# Swaps in an antibody against a pentapeptide repeat protein

Target, the pentapeptide repeat-containing protein from Nocardia jinanensis: MLLSGSGLDFTNSDLSGLDLLGAELSEAILTDVKLIGTDLYTAWLTAADIRRADLSGADLRKVQGRGCHAQHAVFHGADL

Starting Fv, with heavy (HC) and light (LC) chains each numbered sequentially: VH: QVQLVQSGAELKKPGASVKLSCKASGYTFTDYEMSWVKQATGQGLEWIGEIVTEKGRAYYNEKFKGRATLTADKSTSTAYMELRSLRSEDSAVYFCARNDLPRGFDIWGTGTTVTVSS VL: DIQMTQSPSSLSASVGDRVTITCKASDHLYGLLAWYQQKPGQAPRLLISGASSLQTGVPSRFSGSGTGKDYTLTISSLQPEDFATYYCQQAARRLRTFGGGTKVEIK

All structures here, and all verdicts on whether a swap strengthens, weakens or preserves binding, are computed rather than measured.

## Step 1: HC Leu101Tyr and LC Tyr30Ile

With HC Leu101Tyr and LC Tyr30Ile, predicted affinity falls sharply. In the parent, here the starting design, HC Leu101 rests against target Trp44. LC Tyr30 lies over target Thr46 and Ala47 and makes a backbone hydrogen bond to Arg66. The variant cannot be placed reliably on the target, so there are no new contacts to interpret. The parent stays.

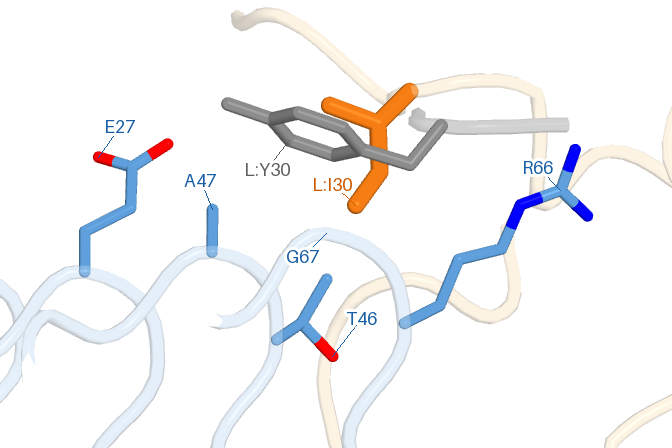
LC Tyr30Ile near target Thr46, Ala47 and Arg66, with the old side chain gray, the new one orange and target residues blue. Only one of the repeated predictions is pictured each time, with dashes for its possible hydrogen bonds; the description keeps to bonds found in a majority of the models.

## Step 2: HC Leu101Phe

HC Leu101Phe leaves computed binding essentially unchanged. The ring keeps leucine's contact with target Trp44 and also reaches Lys62 and Val63. This CDR-H3 site seems to have room for a larger hydrophobe without rewarding it, and leucine is retained.

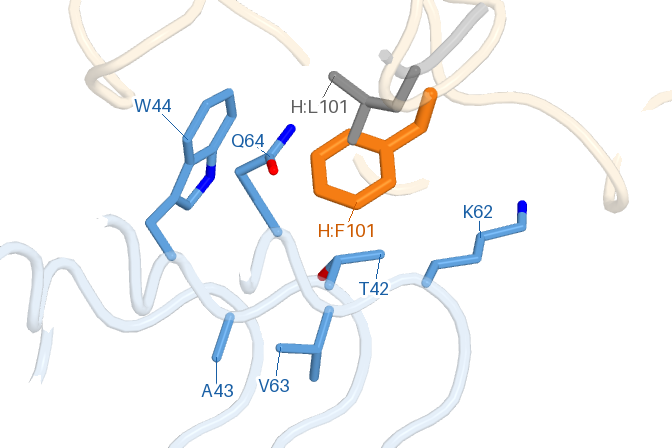
HC Leu101Phe beside target Trp44, Lys62 and Val63.

## Step 3: HC Glu54Phe, LC Arg94Pro and LC Leu95Arg

The combination of HC Glu54Phe, LC Arg94Pro and LC Leu95Arg is computed to be strongly unfavorable. HC Phe54 still touches target Tyr41 but cannot make glutamate's hydrogen bond to it. LC Pro94 sits against target Leu2, Glu24 and Trp44, without arginine's hydrogen bonds to Gly22 and Glu24. LC position 95 has no lasting contact either way.

Salt bridges appear from HC Lys55 to target Asp39 and from LC Arg93 to target Glu24, but the lost hydrogen bonds may matter more. The swaps are dropped.

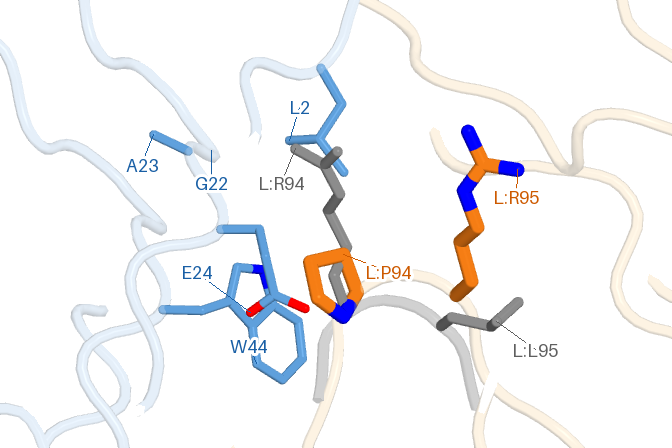
LC Arg94Pro and Leu95Arg with target Leu2, Gly22, Glu24 and Trp44.

## Step 4: LC Leu32Asp and LC Arg93Lys

Predicted affinity decreases with LC Leu32Asp and Arg93Lys. LC Asp32 gives up leucine's contact with target Gln64 and forms a salt bridge with Arg66. LC Lys93 preserves the contact with target Ser26 and the bridge to Glu27, adding a hydrogen bond to Ser6. These contacts look attractive and don't explain the decline. Neither swap is kept.

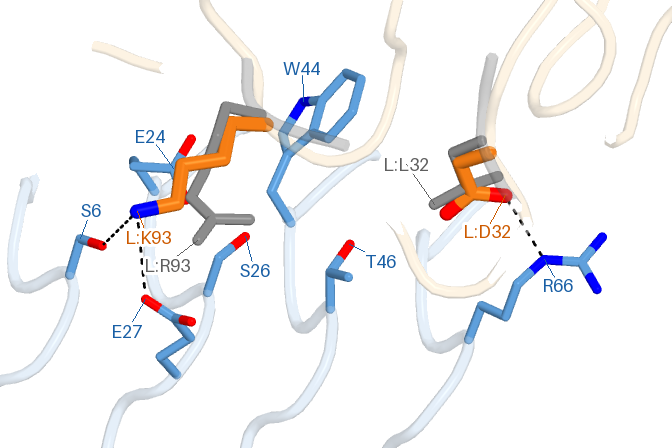
LC Arg93Lys and Leu32Asp among target Ser6, Ser26, Glu27 and Arg66.

## Step 5: LC Arg96Leu

LC Arg96Leu makes computed binding go down. Arginine lies against target Trp44, whereas leucine only grazes it. Nearby contacts shift too: LC Arg93 leaves target Ser26 and LC Arg94 loses packing against Glu24, although LC Tyr30 and Arg94 pick up contacts elsewhere. Arginine's reach and positive charge plausibly suit the indole ring, and it stays.

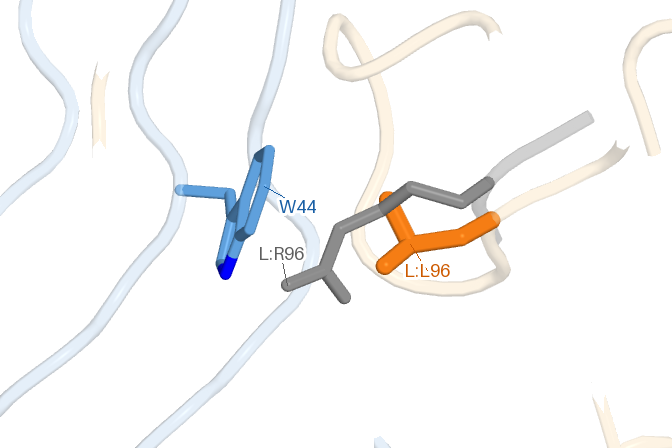
LC Arg96Leu next to target Trp44.

## Step 6: LC Leu32Ala, LC Ala91Asp and LC Ala92Ser

When LC Leu32Ala, Ala91Asp and Ala92Ser go in together, predicted affinity rises. LC Ala32 largely withdraws from target Gln64 and Arg66. LC position 91, which only brushed target Trp44, now makes a backbone hydrogen bond to Gln64, and LC Ser92 retains the one to Thr46.

LC Tyr30 also settles against target Arg66 and Gly67, and HC Leu101 reaches Thr42, while HC Lys55 moves away from Tyr41 and the like-charged Arg61. Trimming LC position 32 may let the loops seat better, though no single swap can be credited. This becomes the parent.

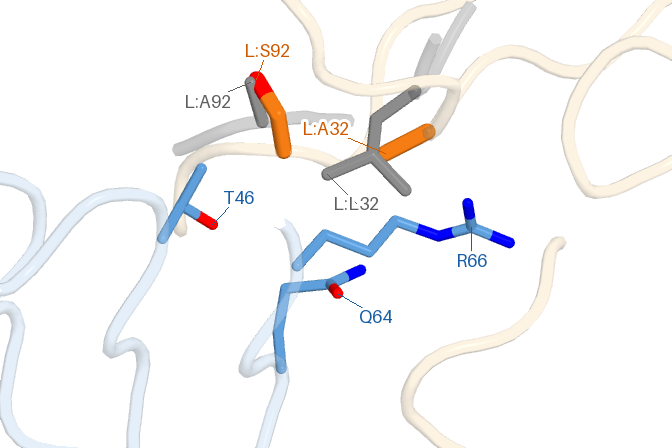
LC Ala92Ser and Leu32Ala with target Thr46, Gln64 and Arg66.

## Step 7: HC Thr53Ile and HC Glu54Arg

Computed binding goes up with HC Thr53Ile and Glu54Arg, both in CDR-H2. HC Arg54 hydrogen-bonds to target Tyr41 as glutamate did and adds packing against it, despite bringing positive charge near Arg61. HC Glu33 gains packing against target Lys62. HC position 53 makes no sustained contact before or after, but could influence loop shape, so the credit is shared. Both swaps carry forward.

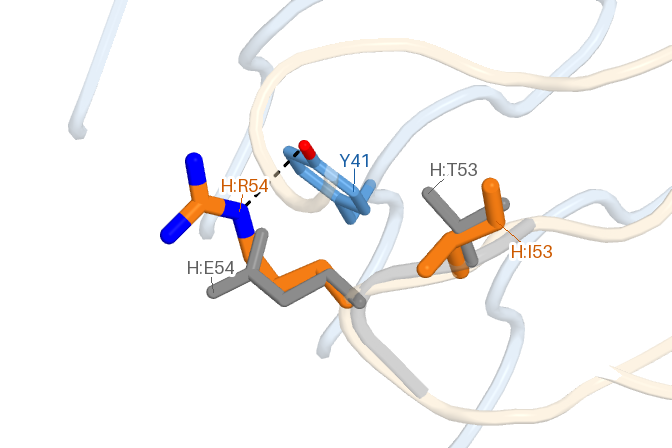
HC Glu54Arg and Thr53Ile near target Tyr41.

## Step 8: HC Arg54Tyr and LC Arg93Thr

Pairing HC Arg54Tyr with LC Arg93Thr is computed to be unfavorable. HC Tyr54 leans on target Tyr41 without the hydrogen bond, much like phenylalanine in step 3. Short, neutral LC Thr93 loses the salt bridge to target Glu27 and only skims Ser26. Either loss could outweigh a new contact between HC Pro102 and target Val63. Both arginines remain.

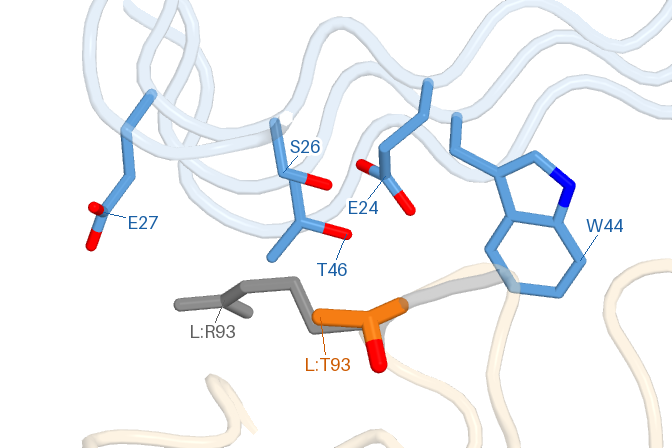
LC Arg93Thr with target Glu24, Ser26, Glu27 and Trp44.

## Step 9: HC Lys55Asp

After HC Lys55Asp, predicted affinity falls. Both side chains touch target Leu21, but the parent's lysine also forms a salt bridge with Asp39, which aspartate would tend to repel. The hydrogen bond from HC Arg54 to target Tyr41 disappears, as does LC Arg93's contact with Ser26. Charge reversal is a likely cause, and lysine is kept.

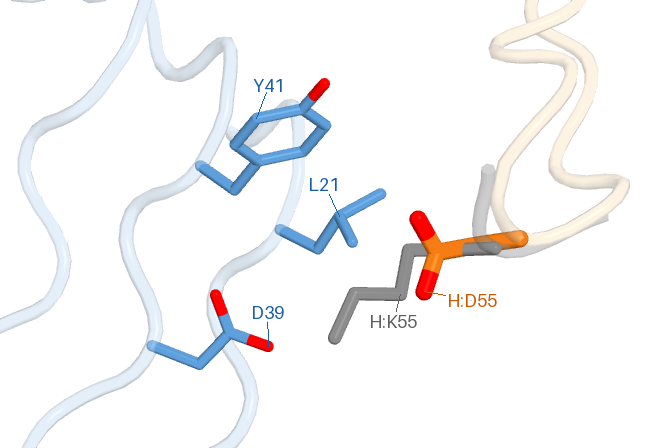
HC Lys55Asp beside target Leu21, Asp39 and Tyr41.

## Step 10: LC Asp91Glu, LC Arg94Thr and LC Arg96Phe

LC Asp91Glu, Arg94Thr and Arg96Phe send computed binding steeply down. LC Glu91 loses the backbone hydrogen bond to target Gln64. LC Thr94 hydrogen-bonds to target Glu24 and touches Trp44, but no longer reaches the Gly22 backbone. LC Phe96 maintains contact with target Trp44, while HC Leu101 lets go of Thr42 and Lys62. Removing positive charge near an acidic patch may contribute, but the effects can't be separated. The parent stands.

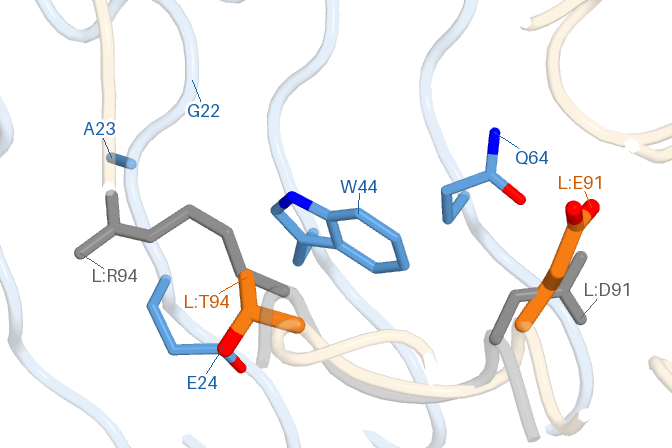
LC Arg94Thr and Asp91Glu with target Gly22, Glu24, Trp44 and Gln64.

## Step 11: LC Leu95Val

Predicted affinity decreases on making LC Leu95Val. Leucine has only a marginal contact with target Glu24, valine has no stable one, and HC Asp100 even gains a salt bridge to target Lys62. The contacts offer little explanation; perhaps leucine supports the shape of CDR-L3. It stays in place.

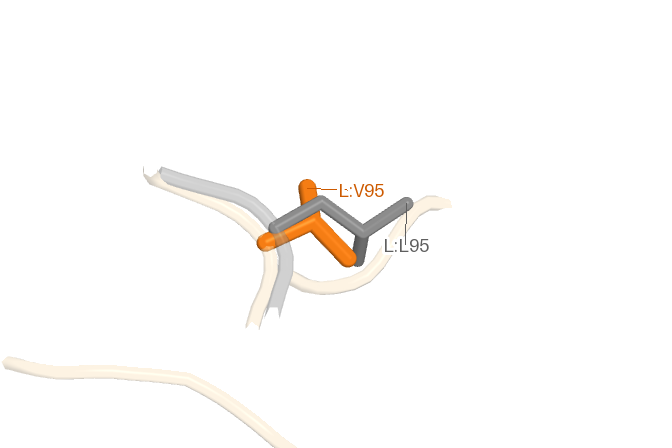
LC Leu95Val, with no target residue close enough to be drawn.

## Step 12: HC Val52Tyr

HC Val52Tyr is computed to be unfavorable. Valine nestles among target Leu21, Tyr41 and Thr42, whereas tyrosine trades Tyr41 for Gly22. HC Glu33 loses packing against target Thr42 and Lys62, and HC Arg54 loses its hydrogen bond to Tyr41. The ring seems too bulky for its neighbors to hold their positions, so valine remains.

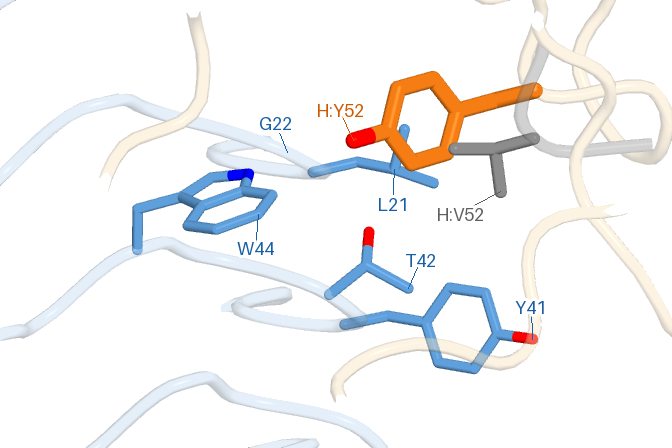
HC Val52Tyr among target Leu21, Gly22, Tyr41 and Thr42.

## Step 13: HC Pro102Val, LC Asp91Gln and LC Arg93Leu

With HC Pro102Val, LC Asp91Gln and LC Arg93Leu, predicted affinity falls a long way. HC Val102 gives up proline's contact with target Gln64 and scarcely meets Val63. LC Gln91 keeps the backbone hydrogen bond to target Gln64, but LC Leu93 exchanges Ser26 and the Glu27 salt bridge for packing against Glu24.

HC Leu101 gains a backbone hydrogen bond to target Gln64, while HC Arg54 and LC Tyr30 lose their bonds to target Tyr41 and Arg66, respectively. The disturbance spans both chains and can't be pinned on one swap. None is adopted.

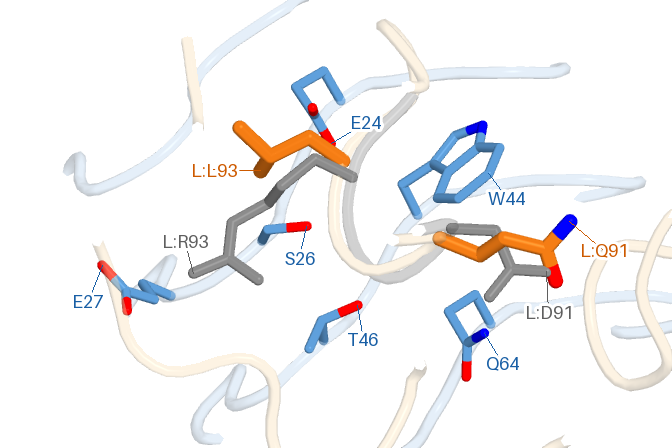
LC Arg93Leu and Asp91Gln with target Glu24, Ser26, Glu27 and Gln64.

## Step 14: LC Asp91Ala and LC Arg93Lys

Computed binding goes down sharply with LC Asp91Ala and Arg93Lys. LC Ala91 still makes the backbone hydrogen bond to target Gln64, and LC Lys93 still touches Ser26 and pairs with Glu27, so the contacts don't account for it. Lysine also featured in the decline at step 4, but is never tested alone. The parent is unchanged.

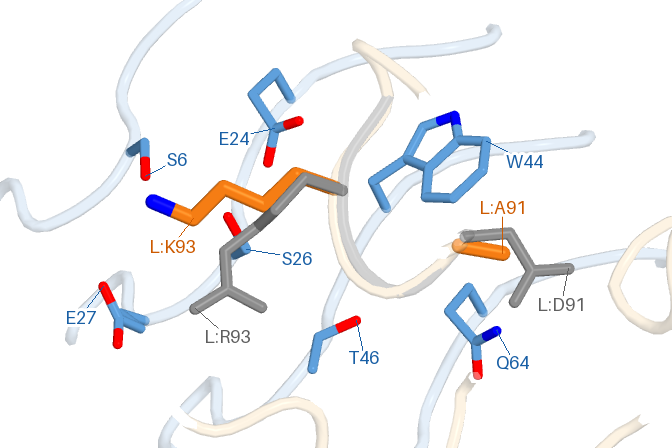
LC Arg93Lys and Asp91Ala near target Ser26, Glu27 and Gln64.

## Step 15: HC Asn99Thr

Predicted affinity increases with HC Asn99Thr. Asparagine only just reaches target Lys62, and threonine has no persistent target contact. Its CDR-H3 neighbors do gain: HC Asp100 forms a salt bridge with target Lys62, and HC Pro102 closes against Lys62 and Val63. The benefit probably comes through loop positioning, since that bridge also appeared in step 11 without a net gain. The swap is kept.

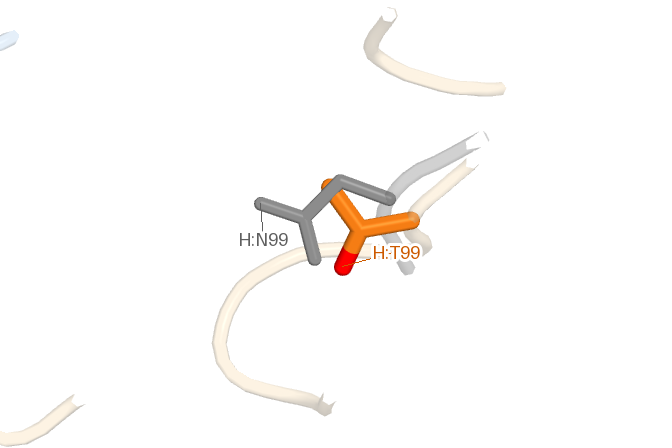
HC Asn99Thr, with no target residue near enough to be shown.

## The resulting design and the target's preferences

The best design carries HC Thr53Ile, Glu54Arg and Asn99Thr with LC Leu32Ala, Ala91Asp and Ala92Ser. Its interface is modelled with confidence, and its predicted affinity is far above the starting design's.

Final sequence: VH: QVQLVQSGAELKKPGASVKLSCKASGYTFTDYEMSWVKQATGQGLEWIGEIVIRKGRAYYNEKFKGRATLTADKSTSTAYMELRSLRSEDSAVYFCARTDLPRGFDIWGTGTTVTVSS VL: DIQMTQSPSSLSASVGDRVTITCKASDHLYGALAWYQQKPGQAPRLLISGASSLQTGVPSRFSGSGTGKDYTLTISSLQPEDFATYYCQQDSRRLRTFGGGTKVEIK

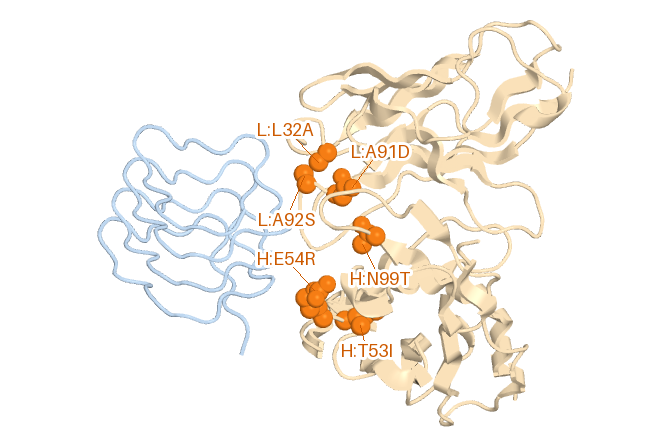
The final complex, with the target pale blue, the binder pale orange and side chains that differ from the start as orange spheres.

On the heavy chain, the predictions favor compact Val52 against target Tyr41 and Thr42, Arg54 (introduced with Ile53) bonding and packing against Tyr41, and lysine over aspartate at position 55. Target Lys62 is held by the acidic HC Glu33 and Asp100 and by a backbone hydrogen bond with HC Asp31. HC position 101 takes leucine or phenylalanine against target Trp44, with HC Thr99 and Pro102 flanking it. HC Arg57 pairs with target Asp19 and HC Tyr59 covers Leu21, though neither was varied.

On the light chain, they favor arginines at 93, 94 and 96, facing target Glu27, Glu24 and Trp44, respectively. LC Tyr30 spans target Thr46 to Arg66, and small LC Ala32 accompanies Asp91 and Ser92, which make backbone hydrogen bonds to target Gln64 and Thr46. Apart from LC Arg96, these preferences rest on combined swaps.

The computed results argue against bulk at HC 52, negative charge at HC 55, shortening LC Leu95 and replacing the CDR-L3 arginines. They also caution against counting on an added salt bridge, or dismissing a loop residue because it hardly contacts the target.